# Mutating an antibody Fv against a GIY-YIG nuclease family protein

The target is a GIY-YIG nuclease family protein from Bacillaceae, possibly a single domain of it: MGNEHIVYMLICNDQSLYTGYTNDMDKRLHMHNSGKGAKYTRGRGPCRVVYQEYHETKEAALKREYAIKRMPRKKKVGLIARQLKEVTQNASSKKLPE

The starting binder is an antibody Fv: VH: QVQLQETGGGLVQPGASMKLSCKASGFTLTNYLIYWVRQRPGQGLEWVAWIIVIINETDYNDKVKGRATITRDTSSNTAYLQMSSLTSEDTAVYYCARLVIKDSYWGQGTTVTVSS VL: DIVLTQTPLTLPVSPGQRATISCRASQSVIYGGTNLLQWYQQKPGQPPKLLVYWATNLASGVPARFSGSGSGTDFTLTIHPVEPEDFATYFCQQGKHPSVTFGGGTKLEIK

Computed backbone of the complex, before any changes:
């Protein structure tokens, strides 16, 4: 089993969308909601995972993260909407700790 | 079991407003993309609006943009479609739907008739 | 918007025969290597019922006499043999964009 390389988006309490990379989504989400995450998400909690993408390599994931970060909000919302239409990705959504 | 139930249809005058309700049971709206889709008499299906419930983001068909608002109330597990400036072209059966690719669920529809 | 054009508009057939319904998209409905093209059946006074997803996959509980085929822009729904309960209207639907679109429909009628 190789490392999982995940590009994700969070919706935060102030309705902002945050894009990040991780190889452990549970740990990363916990860090965001405990105030140890990226500077952008500190003080904006609680945050919820609303999008995830799987990549075979860290390099591919980081390129994709950069591309998503540069998208206007409308395009990011389109990615989220498309993913919610797929059963398998909805089943992998995780509850956020409060 | 998953169910969607539309209410709020009826006869309305041209230029009036309407508010349709979509109550979900058997699942929590928060986790889904919810559509309003309409069907004019003898015509095909046309999406009207959708909402990503958890992030409260919406989009609208160009034919209704500016006069339609889709909202939700997560405490009652209900989505709404409000439209103003109705014309005869808005006469249709209105469905709410959860369109997950392998698993689509539609309500029974509610009929809106804009006068005559 | 992706325009879906269905042919024929009305298709008279006798029970036991083969029905073939076409859907042509104004642009490819492939996203991520998958054809995001669905088929629905609708009977009068009822909401649409999903028959086929991703162009070729039967939805749960749909009889094997239904099949979907095609890729990119050209798709076909086939019913063989046609049974009395199959007389209904059939719609294709693309899901490549969240702003989904539907074909105009094909009414399958008893001949």
């Amino acid at each position: 089993m190789g490392n999982e390389h995940i590009v994700y988006m969070l919706i935060c309490n102030d309705q902002s969308l945050y894009t990040g990379y991780t190889n452990d989504m549970d740990k990363r989400l916990h860090m965001h909601n405990s105030g140890k995450g990226a500077k952008y998400t500190r003080g904006r909690g609680p945050c919820r995972v609303v999008y995830q993408e799987y990549h075979e390599t860290k390099e591919a994931a980081l390129k994709r993260e950069y591309a998503i970060k540069r998208m206007p909000r409308k395009k990011k919302v389109g990615l989220i909407a498309r993913q919610l239409k797929e059963v398998t990705q909805n089943a992998s959504s995780k509850k956020l700790p409060e | 079991q998953v169910q969607l139930q539309e209410t709020g249809g009826g006869l309305v005058q041209p230029g009036a407003s309407m508010k349709l309700s979509c109550k979900a049971s058997g699942f929590t709206l928060t986790n889904y993309l919810i559509y309003w889709v309409r069907q004019r008499p003898g015509q095909g299906l046309e999406w009207v609006a959708w909402i990503i419930v958890i992030i409260n983001e919406t989009d609208y068909n160009d034919k209704v943009k500016g006069r339609a608002t889709i909202t939700r109330d997560t405490s009652s597990n209900t989505a709404y479609l409000q439209m103003s400036s109705l014309t005869s072209e808005d006469t249709a059966v209105y469905y709410c739907a959860r369109l997950v690719i392998k698993d689509s669920y539609w309500g029974q529809g509610t009929t809106v008739t804009v006068s005559s | 918007d992706i325009v879906l054009t269905q042919t024929p508009l009305t298709l008279p057939v006798s029970p036991g025969q083969r029905a073939t319904i076409s859907c042509r998209a104004s642009q490819s409905v492939i996203y991520g290597g998958t054809n995001l093209l669905q088929w629905y059946q609708q009977k009068p006074g009822q909401p649409p019922k999903l028959l086929v997803y991703w162009a070729t996959n039967l939805a749960s509980g749909v009889p094997a006499r239904f099949s979907g085929s095609g890729s990119g822009t050209d798709f076909t729904l086939t019913i063989h043999p046609v049974e009395p309960e199959d007389f209904a209207t059939y719609f294709c639907q693309q899901g490549k964009h969240p702003s989904v679109t539907f074909g105009g429909g094909t009414k399958l009628e008893i001949k």

Numbering runs sequentially along each chain. Binder residues are labelled heavy or light, and all others belong to the target. Every structure and binding effect here is a model prediction, not an experimental finding.

The site centres on a helical stretch of the target, roughly Arg73 to Glu86. In the starting complex, CDR-H2 covers a hydrophobic patch that includes helix residues Val77, Ile80, Ala81 and Leu84 and strand residues Ile11 and Val50. CDR-H1, CDR-H3 and the light chain meet the charged residues Arg82, Lys85 and Glu86.

## 1. Heavy Leu33→Ile / heavy Ile52→Val

This mutant's engagement with the target likely fades sharply. Heavy Leu33 in CDR-H1 rests against Lys85, and heavy Ile52 in CDR-H2 covers Ile80, Ala81 and Leu84. The mutant cannot be placed reliably on the target, so its contacts are unknown and neither mutation can be blamed alone. The starting design stays.

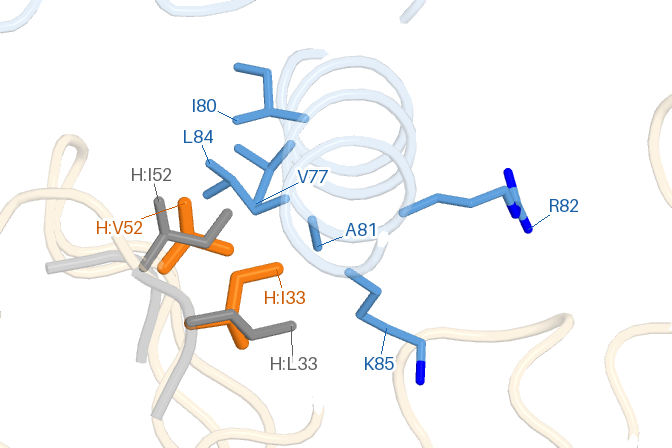
Heavy Leu33→Ile / heavy Ile52→Val laid onto the earlier pose near Ile80, Ala81, Leu84 and Lys85, with old side chains gray, new ones orange and target residues blue. In every panel, a dashed line is a polar contact in that particular model; the discussion ignores those that don't recur across predictions.

## 2. Light Tyr31→Asp

In this model, light Tyr31→Asp appears to leave binding no better or worse. The CDR-L1 tyrosine lies against Arg82, and aspartate keeps that contact while adding a salt bridge. However, it also sits near the like charge of Glu86, light Lys96 loses its backbone hydrogen bond to Arg82, and heavy Ile101 stops nestling against Lys85. Gains and losses may cancel, and tyrosine stays.

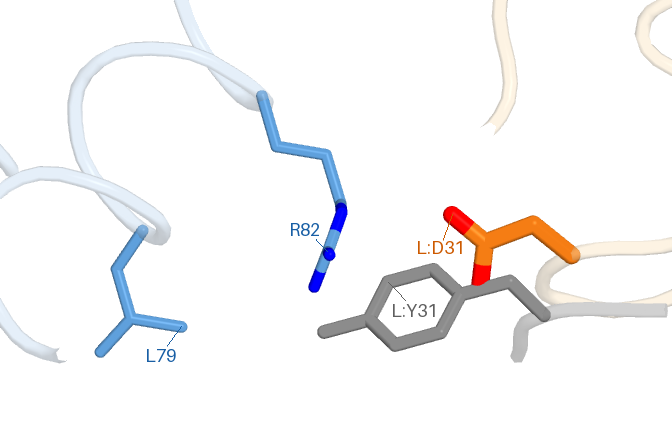
Light Tyr31→Asp beside target Leu79 and Arg82.

## 3. Heavy Leu33→Phe

The binder with heavy Leu33→Phe should bind far less avidly than the best design so far. Leucine touches Lys85, but with phenylalanine the model finds no dependable arrangement of the complex. A rigid aromatic ring may be too bulky this close to the helix. Leucine stays.

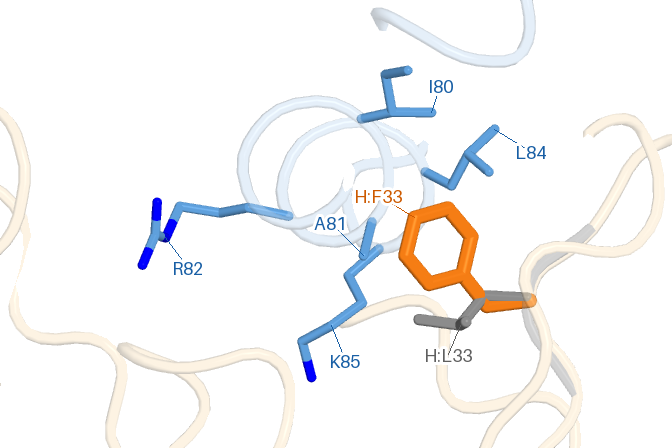
Heavy Leu33→Phe laid onto the earlier pose, near target Ala81, Leu84 and Lys85.

## 4. Light Leu36→Asp

Light Leu36→Asp is likely an improvement. This CDR-L1 leucine makes no lasting contact, whereas aspartate lies against Arg82 and forms salt bridges with both Arg82 and Lys85. Light Gly95 also gains a backbone hydrogen bond to Arg82. A small polar side chain plausibly suits these basic neighbours better than a hydrophobic one. This mutant becomes the best design so far.

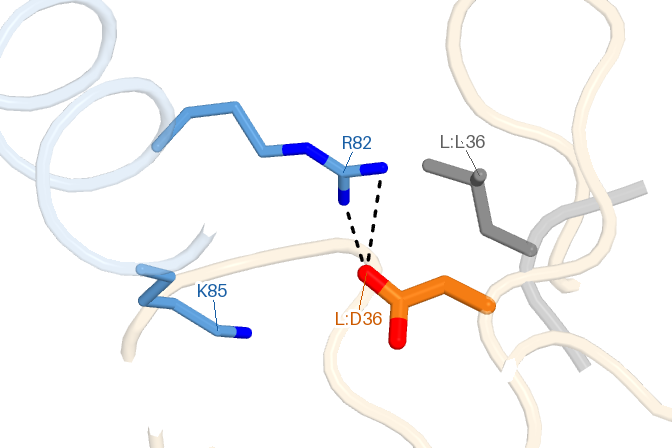
Light Leu36→Asp with target Arg82 and Lys85.

## 5. Heavy Ile101→Ser

The sequence containing heavy Ile101→Ser is predicted to bind about as tightly as the best design so far. The CDR-H3 isoleucine leans on Lys85, and their backbones share a hydrogen bond. Serine preserves that bond and trades the packing for hydrogen bonds to Lys85 and Glu86, which may compensate. Elsewhere, heavy Trp50 reaches Ala81 and heavy Ile52 reaches Leu84, while heavy Lys65 nears the like-charged Lys74. Isoleucine stays.

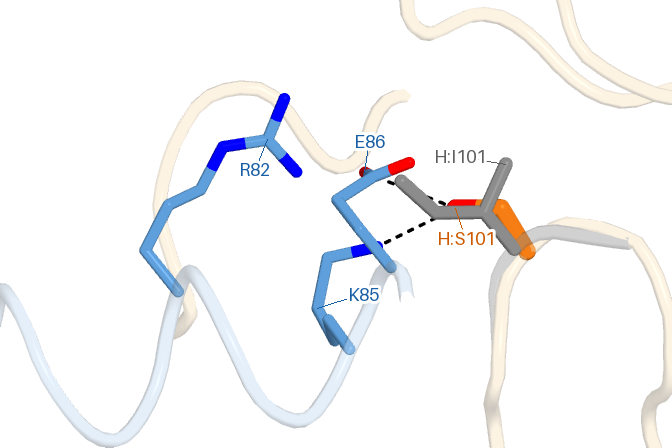
Heavy Ile101→Ser with target Arg82, Lys85 and Glu86.

## 6. Light Tyr31→Asn

With light Tyr31→Asn, engagement with the target likely remains steady. Tyrosine now touches Arg82 and Pro97, while asparagine hydrogen-bonds to Arg82 instead. The light Asp36 salt bridge and light Gly95 hydrogen bond to that arginine disappear, as does the contact of heavy Ile55 with Ile80. Arg82 seems to swap partners without net gain, and tyrosine stays.

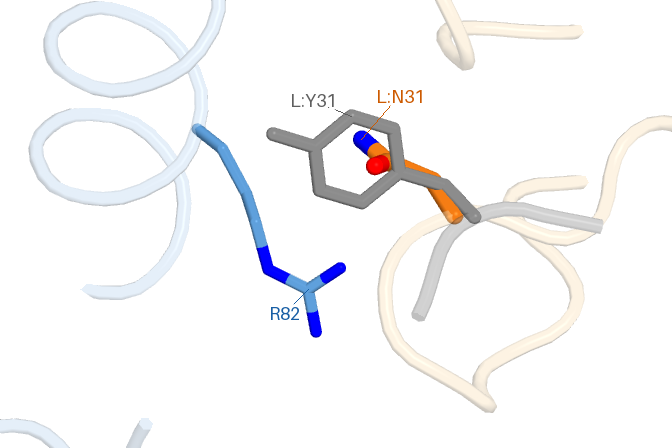
Light Tyr31→Asn beside target Arg82, with the old binder laid onto the new pose.

## 7. Heavy Leu33→Phe / light Tyr31→Asp

In this model, the pair appears to leave the binder worse at binding. The pose shifts, and heavy Phe33 meets Ala81 where leucine met Lys85. Light Asp31 forms a salt bridge with Arg82 but gives up Pro97, while light Asp36 and light Gly95 lose their bonds to Arg82. The earlier single mutants make phenylalanine the likelier culprit, though they had a different background. Neither mutation is kept.

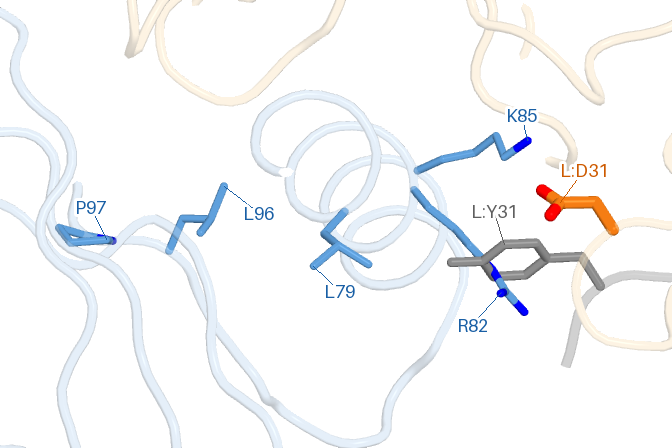
Light Tyr31→Asp near target Arg82, Lys85 and Pro97.

## 8. Heavy Lys102→Arg

The binder with heavy Lys102→Arg should bind about as avidly as the best design so far. This CDR-H3 lysine rests against Thr88, which arginine only grazes. The charge is conserved and the contact seems to matter little. Lysine stays.

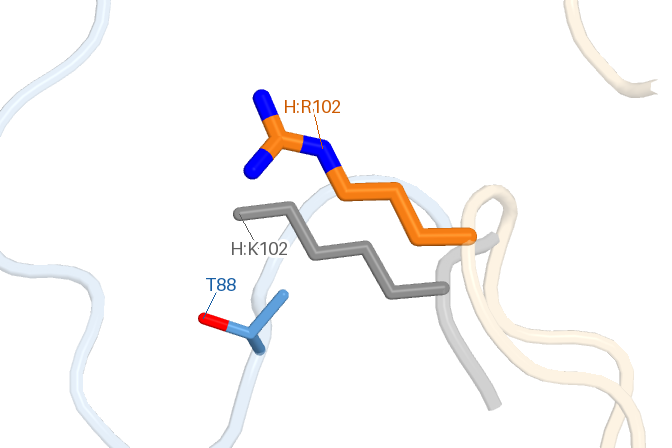
Heavy Lys102→Arg beside target Thr88.

## 9. Heavy Ile52→Val / heavy Asn56→Arg

This CDR-H2 pair is likely a setback. Valine, one carbon smaller than isoleucine, keeps Ala81 but no longer reaches Ile80. Heavy Asn56 brushes Gln15, and arginine finds no regular partner. A new salt bridge from heavy Asp59 to Lys74 and a contact from light Pro98 to Gly78 apparently do not compensate. This mutant alone cannot separate the two mutations, and both are dropped.

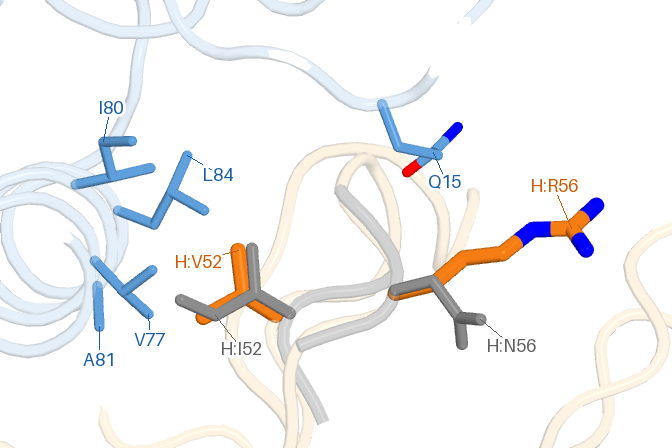
Heavy Ile52→Val / heavy Asn56→Arg with target Gln15, Ile80 and Ala81.

## 10. Heavy Tyr35→Gly

The sequence containing heavy Tyr35→Gly is predicted to bind with essentially unchanged tightness. The CDR-H1 tyrosine only skims Lys85, so removing the ring costs little direct contact. Light Trp54 gains a contact with Glu86, while light Gly95 loses its hydrogen bond to Arg82. Tyrosine stays.

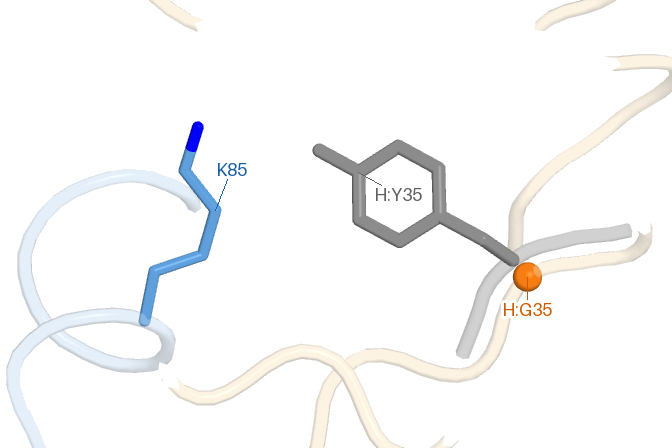
Heavy Tyr35→Gly near target Lys85.

## 11. Heavy Ser104→Pro

With heavy Ser104→Pro, engagement with the target likely intensifies. Neither residue makes sustained contact with the target, and the gain lies elsewhere, where heavy Leu33 now reaches Leu84. Proline restricts the backbone and might steady CDR-H3, but the contacts do not establish this. This mutant becomes the best design so far.

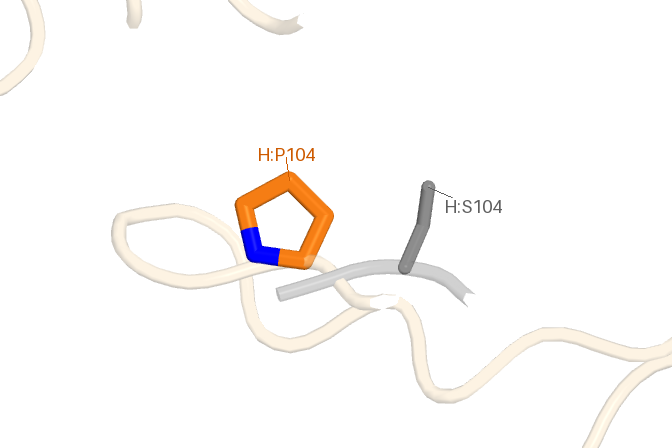
Heavy Ser104→Pro, with no target residue close enough to be drawn.

## 12. Light Asp36→Asn

In this model, light Asp36→Asn appears to make little difference to binding. The neutral amide gives up the salt bridge to Arg82 and holds no steady contact, and light Gly95 loses its bond to that arginine. In exchange, light His97 hydrogen-bonds to Arg82 and light Pro98 settles against it. The charge therefore seems dispensable when CDR-L3 can take over. Aspartate stays.

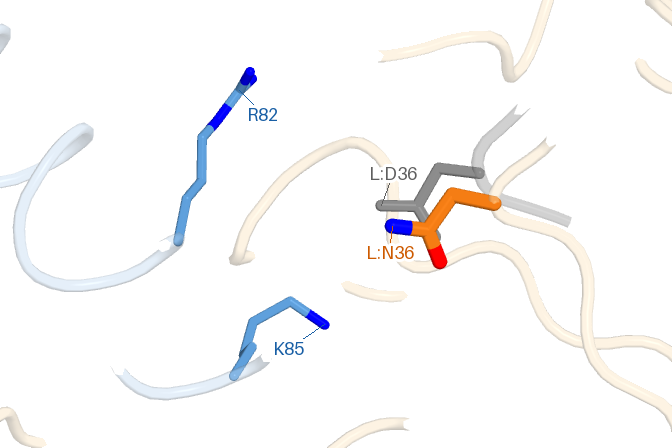
Light Asp36→Asn with target Arg82 and Lys85.

## 13. Heavy Ile52→Val

The binder with heavy Ile52→Val alone should bind about as avidly as the best design so far. Valine again keeps Ala81 and loses Ile80, at no evident cost. This casts suspicion on heavy Asn56→Arg in mutant 9, although the background has since changed. Isoleucine stays.

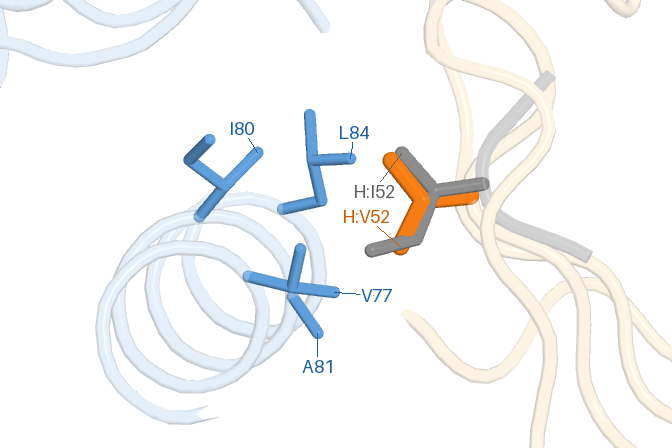
Heavy Ile52→Val facing target Val77, Ile80, Ala81 and Leu84.

## 14. Light Val100→Trp

Light Val100→Trp is likely a step backward. The CDR-L3 valine hardly reaches Lys85. Tryptophan presses against it, but light Pro98 loses its contact with Ala81. The large ring may push the loop off its seat on the helix. Valine stays.

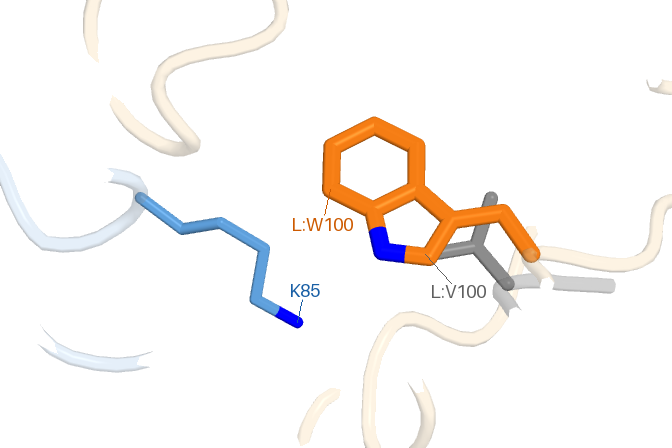
Light Val100→Trp beside target Lys85.

## 15. Heavy Ile55→Ser

The sequence containing heavy Ile55→Ser is predicted to bind much more loosely. This CDR-H2 isoleucine spans Ile11 on a strand and Ile80 on the helix. Serine retains only Ile11, and a new contact between heavy Tyr32 and Gln89 does not make up the loss. A small hydroxyl side chain probably leaves this hydrophobic patch poorly filled. Isoleucine stays.

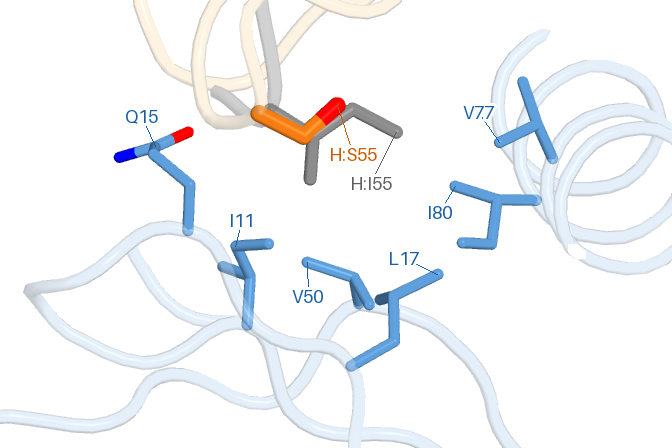
Heavy Ile55→Ser among target Ile11, Val50, Val77 and Ile80.

## 16. Heavy Glu57→Met / light Lys96→Ile

This mutant's engagement with the target likely weakens greatly. Heavy Glu57 in CDR-H2 forms a salt bridge with Arg73 and lies along Val77, and methionine keeps only Val77. Light Lys96 in CDR-L3 grazes Arg82 and Lys85, and isoleucine only Arg82. Heavy Ile55 also loses Ile80. The missing salt bridge is a plausible cause, but neither mutation is tested alone. Both are dropped.

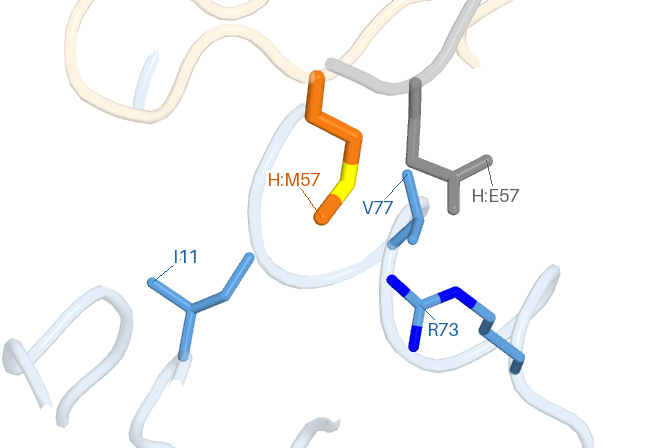
Heavy Glu57→Met with target Ile11, Arg73 and Val77.

## 17. Heavy Leu33→Ile / light Pro98→Ile

In this model, the pair appears to leave the binder better at binding. Heavy Ile33 keeps leucine's contacts with Leu84 and Lys85 and adds Ala81. Light Ile98 in CDR-L3 sits against Ala81 as proline did, and light Trp54 gains Glu86. Closer packing around the small alanine may help, but the credit cannot be divided. Heavy Ile33 also appears in mutant 1, so its effect seems to depend on context. Both mutations are carried forward.

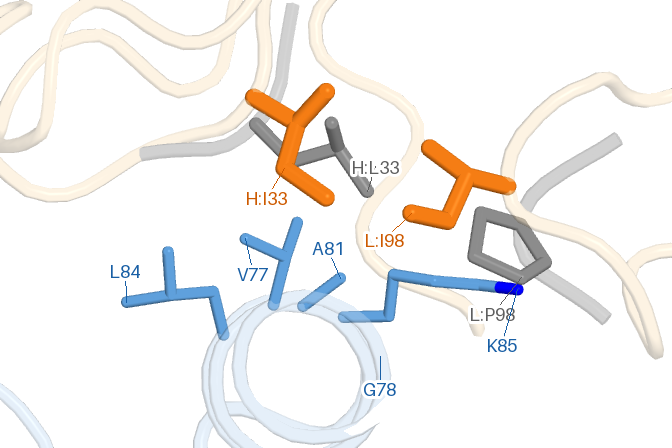
Heavy Leu33→Ile / light Pro98→Ile around target Ala81, Leu84 and Lys85.

## 18. Heavy Ile101→Ser

The binder with heavy Ile101→Ser should now bind less avidly than the best design so far. Isoleucine provides both packing and a backbone hydrogen bond at Lys85, whereas serine makes only glancing contact. In mutant 5, serine kept that bond and added others, which probably explains the different outcome. Isoleucine stays.

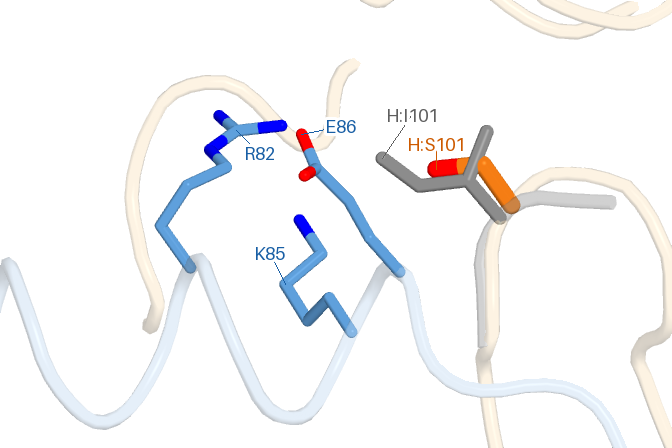
Heavy Ile101→Ser near target Arg82, Lys85 and Glu86.

## The final design

The best design overall is mutant 17, which carries heavy Leu33→Ile / heavy Ser104→Pro / light Leu36→Asp / light Pro98→Ile. It is predicted to bind far better than the starting design, with a confidently modelled interface.

Its sequence is: VH: QVQLQETGGGLVQPGASMKLSCKASGFTLTNYIIYWVRQRPGQGLEWVAWIIVIINETDYNDKVKGRATITRDTSSNTAYLQMSSLTSEDTAVYYCARLVIKDPYWGQGTTVTVSS VL: DIVLTQTPLTLPVSPGQRATISCRASQSVIYGGTNDLQWYQQKPGQPPKLLVYWATNLASGVPARFSGSGSGTDFTLTIHPVEPEDFATYFCQQGKHISVTFGGGTKLEIK

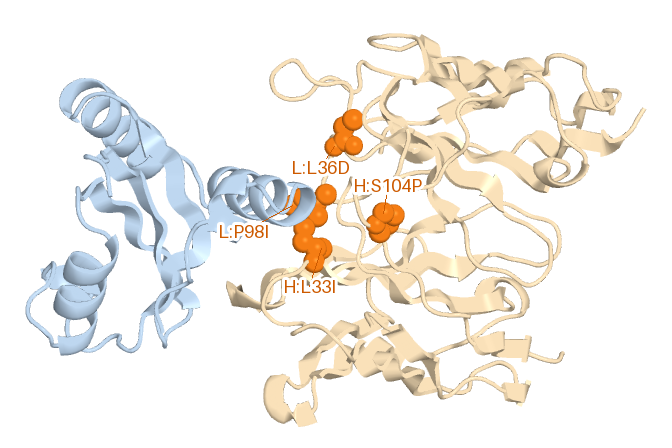
The whole final complex, with the target pale blue, the binder pale orange and side chains that differ from the start as orange spheres.

## What this target wants from a binder

The predictions favor aliphatic side chains over the hydrophobic patch. Heavy Ile55 covers Ile11, Val50 and Val77, with heavy Ile54 beside it on Arg48 and Val50. Heavy Ile33, heavy Ile52 and light Ile98 surround Ala81, and heavy position 52 can also take valine. At the patch's edge, the predictions favor keeping heavy Glu57 paired with Arg73.

Around Arg82 and Lys85, they favor polar partners: aspartate or asparagine at light 36, and backbone hydrogen bonds from CDR-L3 and heavy Ile101. Light 31 tolerates tyrosine, aspartate or asparagine, so an added bond to Arg82 need not bring a net gain. Away from the target, they favor proline at heavy 104.

They disfavor bulky aromatics at heavy 33 and light 100, serine at heavy 55, and changes at heavy 101 that cost its backbone bond to Lys85.